# Minibinder variants against bacterial DNA-binding protein HU

Target, DNA-binding protein HU: MNKNELISAMSGASNLSQTQCTEALQTFINTVTGELKNGSEVKIIGFGTFKISKRKATTGRNPQTGAAIQIPASNQPKFSAGKALKEAVN

Starting binder: QSEEISKRNLETLREFVTDAKEILKKIENGEYDDPKFGRTIVIFYLIALTIMAKKDPDPKVRAKLEKAAERMRAAALGGGVAALEDM

Predicted structure:
Amino acid sequence: MNKNELISAMSGASNLSQTQCTEALQTFINTVTGELKNGSEVKIIGFGTFKISKRKATTGRNPQTGAAIQIPASNQPKFSAGKALKEAVN
Amino acid sequence: QSEEISKRNLETLREFVTDAKEILKKIENGEYDDPKFGRTIVIFYLIALTIMAKKDPDPKVRAKLEKAAERMRAAALGGGVAALEDM
Repeated sequence: MNKNELISAMSGASNLSQTQCTEALQTFINTVTGELKNGSEVKIIGFGTFKISKRKATTGRNPQTGAAIQIPASNQPKFSAGKALKEAVN
Repeated sequence: QSEEISKRNLETLREFVTDAKEILKKIENGEYDDPKFGRTIVIFYLIALTIMAKKDPDPKVRAKLEKAAERMRAAALGGGVAALEDM
């Protein structure tokens, strides 16, 4: 299912227009992105939590040469499923 | 089991209604930081309830979920927290 198919499903389920559902989905994406960029989490009741996991800088190996490579620290967007979602898919 | 599914859906319904009421009340009082996002969350609850109302194995629970979806839709379309009072 792609983004346009998702919007159509949202419109059919809510009986809202496709324009309204497009705005809702885009608002969700933009807001979650902004909150994670600012170091905040977004918890959606009945679903899960969007958050940042910090990956520490490490040293790895180039598989072609065996040479050490420095892997820098990074912010990793993560999703942690809540209880309701975990139970629903099992 | 069908009974477990219905029990979970009714619990989810209560959680969605409680959260939607708080969101909409804060929006109406000017206390919600991002009203557009709050309304988006209410729309997502509406969609979830509508899907649950089509799929729940118990006809009595389907009817309850369908009524809740209708009330949530009214709230999202401008009815505000008043559309969810008594829930």

All structures and outcomes here come from computation, not from experiment.

## 1. Y45R

With Y45R, predicted binding comes out weaker than for the parent sequence, the best design so far. The binder's Tyr45, on helix 2, only grazes the target's Ile45, yet the arginine variant has no reliable placement. A charged side chain may suit this hydrophobic neighbor less than an aromatic ring does.

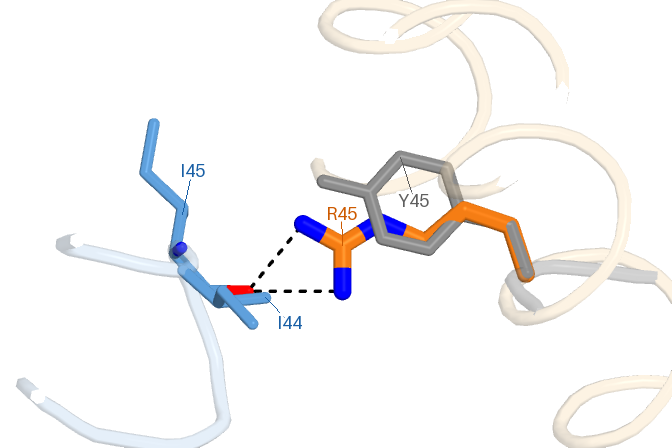
Y45R beside target Ile44 and Ile45, with the old side chain gray, the new one orange and target residues blue. Only one of the repeated predictions is pictured each time, with dashes for its possible hydrogen bonds; some don't hold up in repeat predictions, and the text doesn't count them.

## 2. D33S

The computed binding call for D33S is a gain. Neither aspartate nor serine makes a lasting target contact from this binder loop, so the contacts do not explain the result. D33S joins the parent sequence.

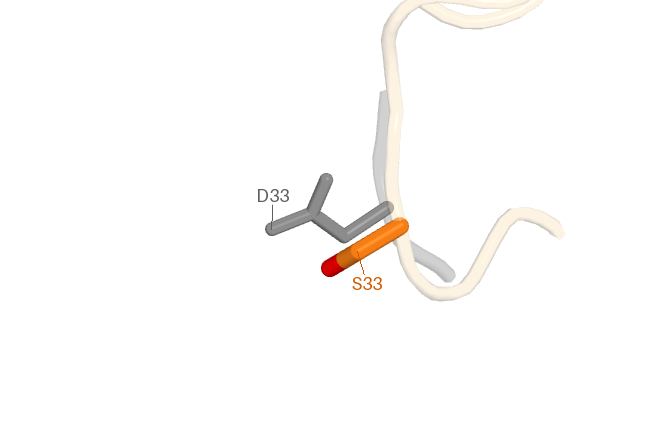
D33S, with no target residue near enough to draw.

## 3. L46M

In the L46M variant, the modelled bond with the target is far weaker than in the parent sequence. Leu46 on binder helix 2 rests against target Ser14 and Leu16, whereas methionine leaves the complex poorly defined. The site probably prefers a compact, branched side chain to a longer, flexible one.

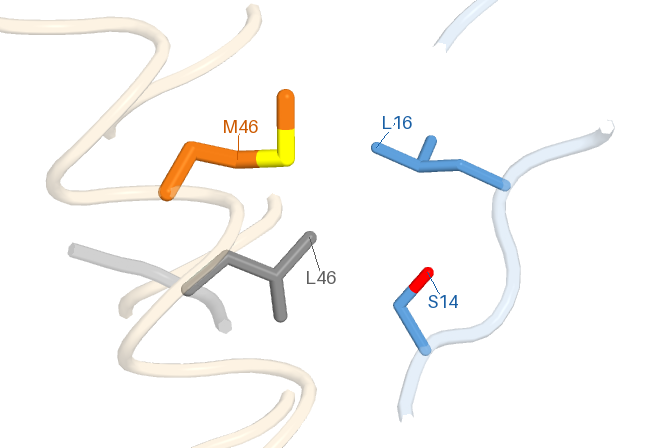
L46M beside target Ser14 and Leu16.

## 4. F37L

Following F37L, the predicted complex shows severely impaired binding. Phe37 on binder helix 2 lies against target Phe28 and Thr31, and no dependable binding mode emerges with leucine. Although hydrophobic, leucine lacks the broad ring that likely complements the target's aromatic side chain.

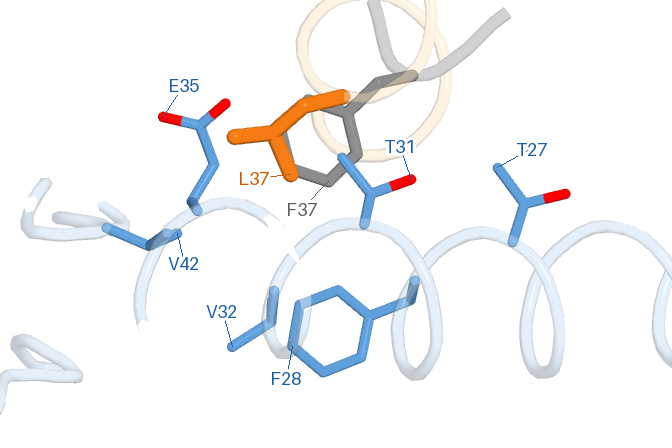
F37L among target residues including Phe28, Thr31 and Val42.

## 5. T50A

What T50A produces is much tighter predicted binding. Thr50 on binder helix 2 presses against target Ala13 and hydrogen-bonds to its backbone, while alanine hardly reaches it. Lost contacts alone cannot explain a gain, though a smaller residue that favors helices may let the binder seat better. The parent sequence becomes D33S+T50A.

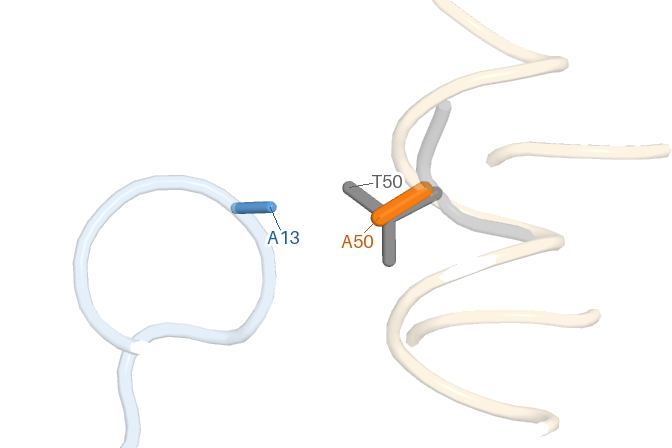
T50A next to target Ala13.

## 6. R73N

Incorporating R73N is expected to reduce affinity sharply. Arg73 reaches from binder helix 3 to hydrogen-bond with the backbone of Asn15, in a target loop. The variant cannot be placed with confidence. Asparagine can also donate hydrogen bonds, but is probably too short to span this gap.

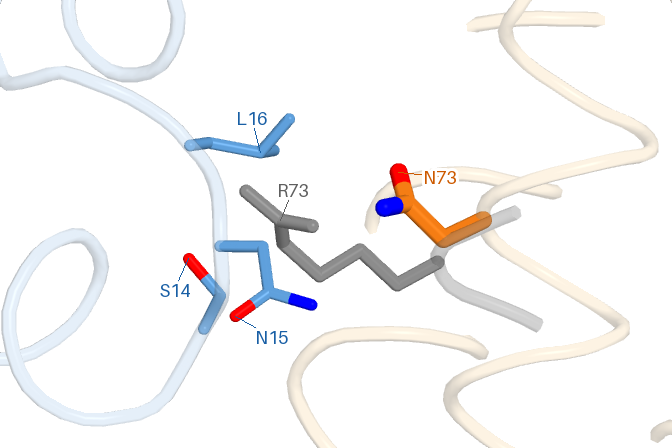
R73N near target Ser14, Asn15 and Leu16.

## 7. K36L

With K36L, computed binding comes out far weaker than for the parent sequence. Lys36 on binder helix 2 lies along target Glu23 and Thr27, forming a salt bridge with the glutamate. Leucine merely brushes Thr27, and binder Arg8 also loses its packing against target Glu87. The missing charge pair is a likely cause.

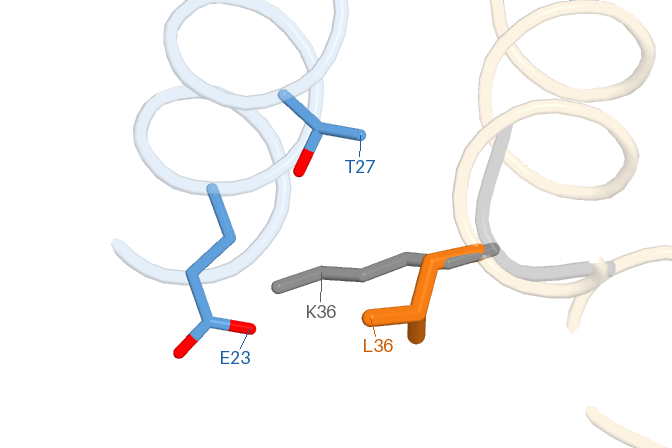
K36L facing target Glu23 and Thr27.

## 8. F37V

The predicted binding call for F37V is a large loss. The fit of binder Phe37 against target Phe28 and Thr31 gives way to an uncertain arrangement. Valine is smaller still than leucine and presumably cannot fill the ring's space.

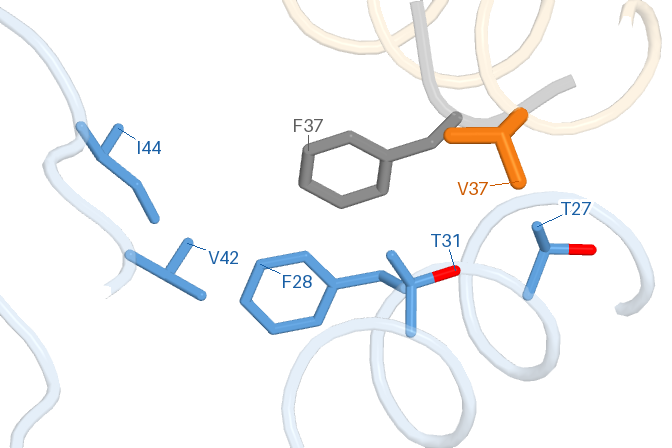
F37V with target Thr27, Phe28, Thr31, Val42 and Ile44.

## 9. I43A

In the I43A variant, modelled binding is much weaker than in the parent sequence. Ile43 on binder helix 2 touches both Leu16 and Ala24 of the target, while the alanine variant finds no convincing position. A lone methyl group probably leaves a gap in this hydrophobic patch.

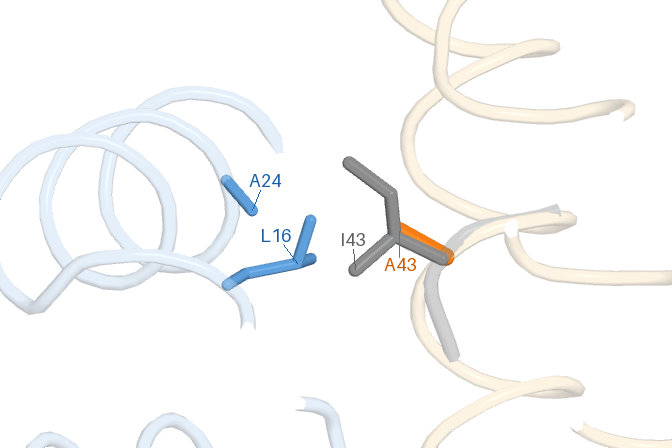
I43A beside target Leu16 and Ala24.

## 10. F16L

Following F16L, the computed complex shows impaired binding. Leucine keeps the contact that Phe16 makes from binder helix 1 to target Ile45, but neighboring binder Glu15 no longer touches that residue. The larger ring may hold helix 1 in a better position against the target loop.

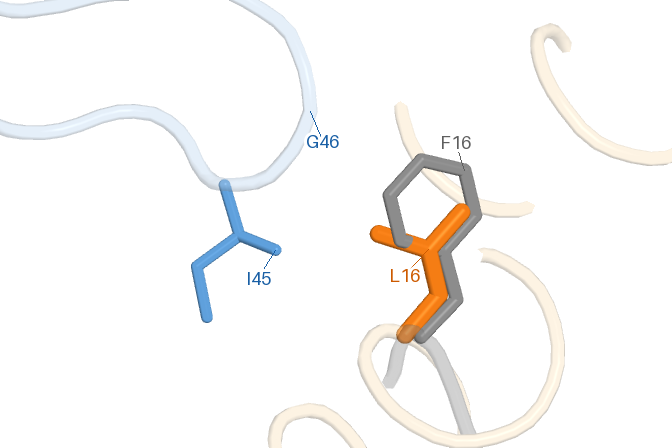
F16L near target Ile45 and Gly46.

## 11. D19P

What D19P produces is far weaker predicted binding. Like Asp19, proline meets target Ile45 from binder helix 1. Binder Phe16 gains contact with target Gly46, and binder Ile41 with target Phe28 and Ile44. However, binder Glu15 leaves Ile45, and binder Arg8 loses both its packing and its salt bridge with target Glu87. Proline lacks the backbone hydrogen-bond donor that a helix uses, so distortion of helix 1 is plausible.

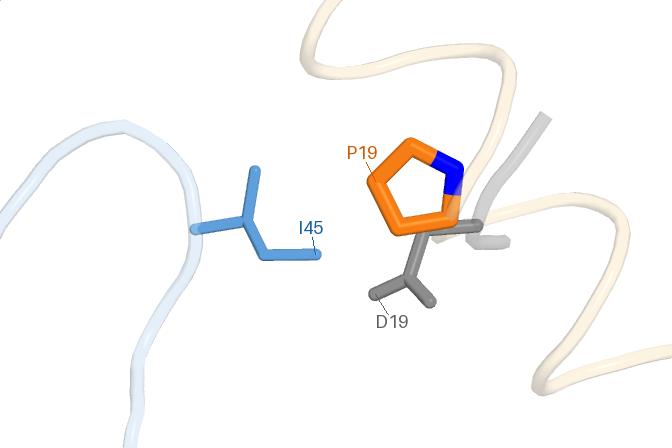
D19P next to target Ile45.

## 12. R73E

Incorporating R73E is predicted to reduce affinity greatly. Binder Arg73 hydrogen-bonds to the backbone of target Asn15, whereas the glutamate variant has no trustworthy fit. Glutamate is shorter, oppositely charged and unable to donate that bond, which supports a need for a long donor here.

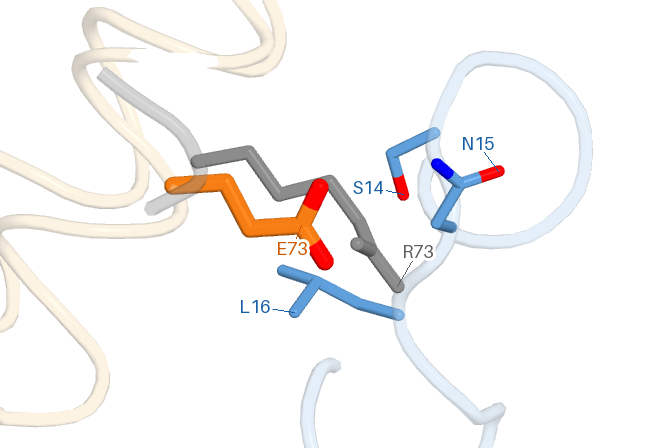
R73E beside target Ser14, Asn15 and Leu16.

## 13. F37T

With F37T, modelled binding comes out far weaker than for the parent sequence. Small, polar threonine replaces the binder ring that meets target Phe28 and Thr31, and the complex becomes uncertain. Together with leucine and valine, it suggests that this position needs aromatic bulk.

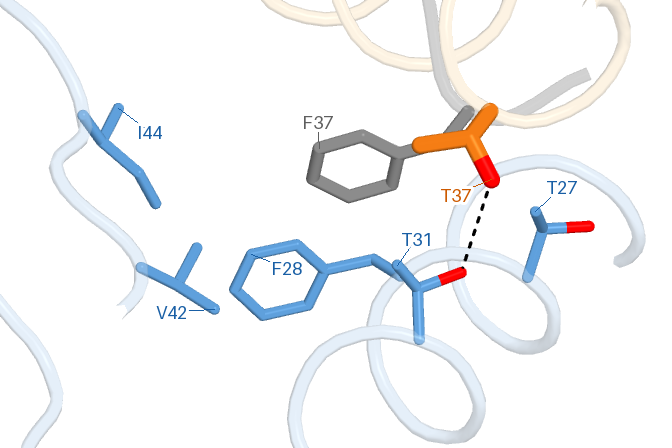
F37T among target residues including Phe28 and Thr31.

## 14. L46M

The computed binding call for L46M, now on a parent sequence carrying T50A, is again a large loss. Binder Leu46 still sits against target Ser14 and Leu16, and methionine again gives no reliable placement. The apparent preference for leucine's shape holds in both backgrounds.

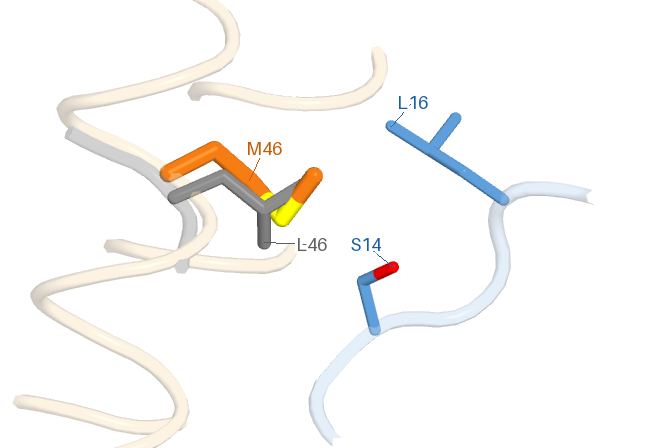
L46M with target Ser14 and Leu16.

## 15. D19Y

In the D19Y variant, the predicted bond with the target is much weaker than in the parent sequence. Tyrosine keeps this position's contact with target Ile45. Binder Phe37 now reaches target Val42, binder Ile41 meets target Ile44, and binder Tyr45 hydrogen-bonds to the backbone of target Ile45.

In exchange, binder Glu15 and Phe16 come away from Ile45, and binder Arg73 loses its hydrogen bond to target Asn15. The bulky ring seems to shift the binder, and the new contacts evidently do not make up for those lost.

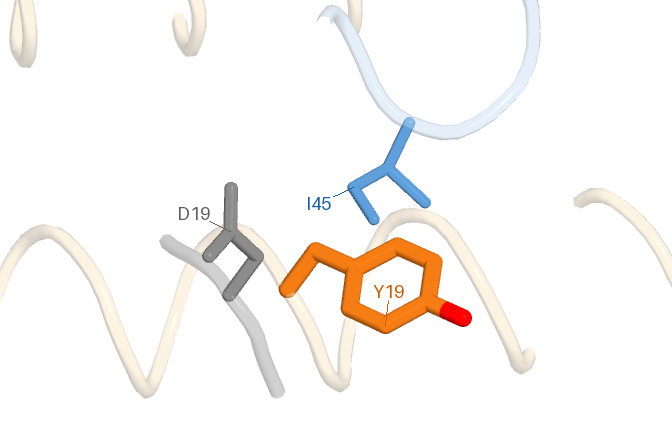
D19Y beside target Ile45.

## 16. R73P

Following R73P, the modelled complex shows greatly impaired binding. Proline cannot supply binder Arg73's hydrogen bond to the backbone of target Asn15, and no clear binding mode remains. It may also bend helix 3, although the asparagine and glutamate designs suggest that losing arginine is damaging enough.

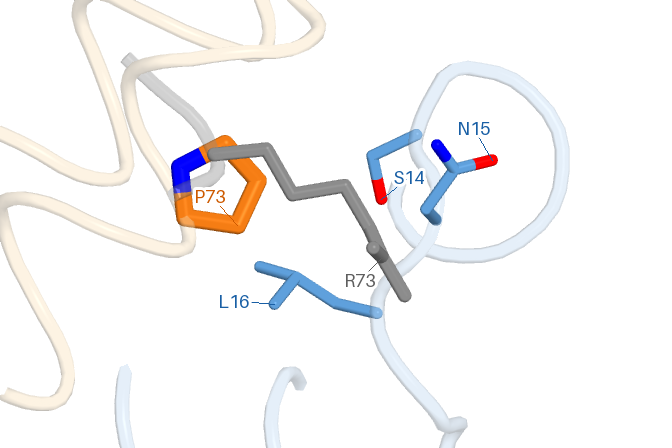
R73P near target Ser14, Asn15 and Leu16.

## 17. I43W

What I43W produces is far weaker computed binding. Binder Ile43 fits against target Leu16 and Ala24, but with tryptophan the binder's position is unresolved. The large ring probably crowds the site. Since alanine also fares badly, a medium-sized hydrophobic side chain appears to suit it best.

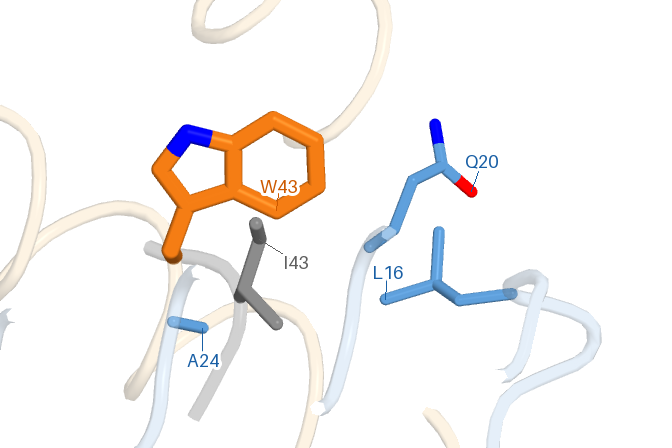
I43W with target Leu16, Gln20 and Ala24.

## 18. D34N

Incorporating D34N is expected to boost affinity. In the binder loop before helix 2, aspartate and asparagine alike only skim target Thr31. Elsewhere, binder Arg8 loses its packing against target Glu87, so the contacts do not account for the gain. Removing a negative charge at the interface edge may help. D34N is carried forward alongside D33S+T50A.

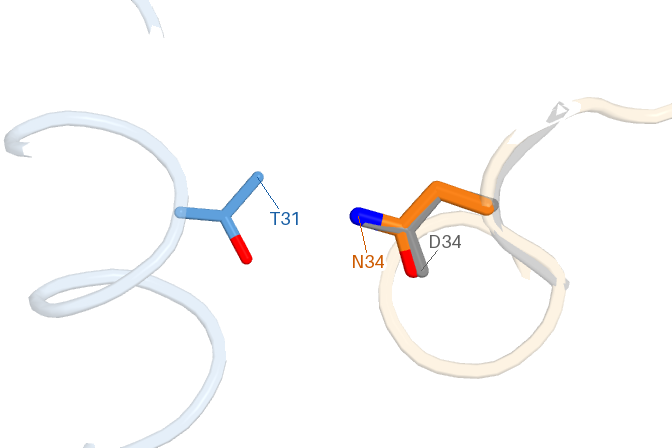
D34N next to target Thr31.

## 19. T40F

With T40F, predicted binding comes out far weaker than for the parent sequence. Thr40 on binder helix 2 touches target Ala24, and phenylalanine extends to target Phe28 as well. Binder Asn34 gains a hydrogen bond to target Thr31, and binder Phe44 reaches target Ile44 and Phe47. However, binder Lys36 separates from target Thr27, and binder Ile43 from target Ala24. The ring may act as a wedge, moving its neighbors off the target helix.

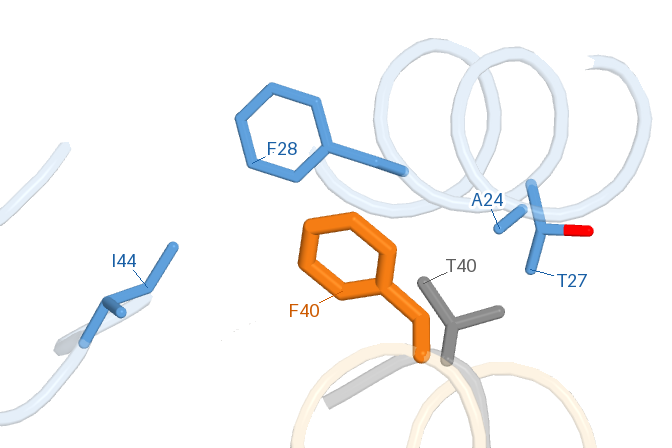
T40F among target Ala24, Thr27, Phe28 and Ile44.

## Best design

The best design is D33S+D34N+T50A, with far stronger predicted binding than the starting binder and a confidently modelled interface.

Final sequence: QSEEISKRNLETLREFVTDAKEILKKIENGEYSNPKFGRTIVIFYLIALAIMAKKDPDPKVRAKLEKAAERMRAAALGGGVAALEDM

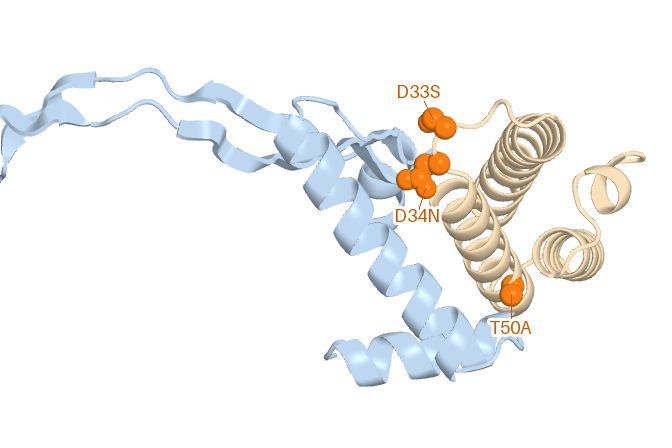
The whole final complex, with the target pale blue, the binder pale orange and the D33S+D34N+T50A side chains as orange spheres.

## What HU wants from a binder

The predictions favor a closely fitted, largely hydrophobic face on binder helix 2. It carries aromatic Phe37 against target Phe28 and Thr31, small Thr40 against target Ala24, medium-sized Ile43 against target Leu16 and Ala24, and branched Leu46 against target Ser14 and Leu16. Binder Phe44, Ile47 and Ile51, with Leu77 on helix 3, extend this surface, though no design varies them.

Around that face, the models favor long, positively charged binder side chains: Lys36 pairs with target Glu23, and Arg73 hydrogen-bonds to the backbone of target Ser14 and Asn15. Binder Arg8, also unvaried, pairs with target Glu87. Helix 1 covers target Ile45 with Glu15, Phe16 and Asp19, preferring a ring at position 16. Alanine is favored at binder position 50, as are neutral serine and asparagine over aspartate at loop positions 33 and 34.

The predictions argue against shrinking binder Phe16 or Phe37, making Ile43 much smaller or larger, swapping Leu46 for methionine, and giving up Lys36 or Arg73. They also disfavor arginine at binder position 45, bulky rings at 19 or 40, and proline at helical positions 19 and 73. A mutation that adds contacts can still weaken predicted binding when it displaces existing ones.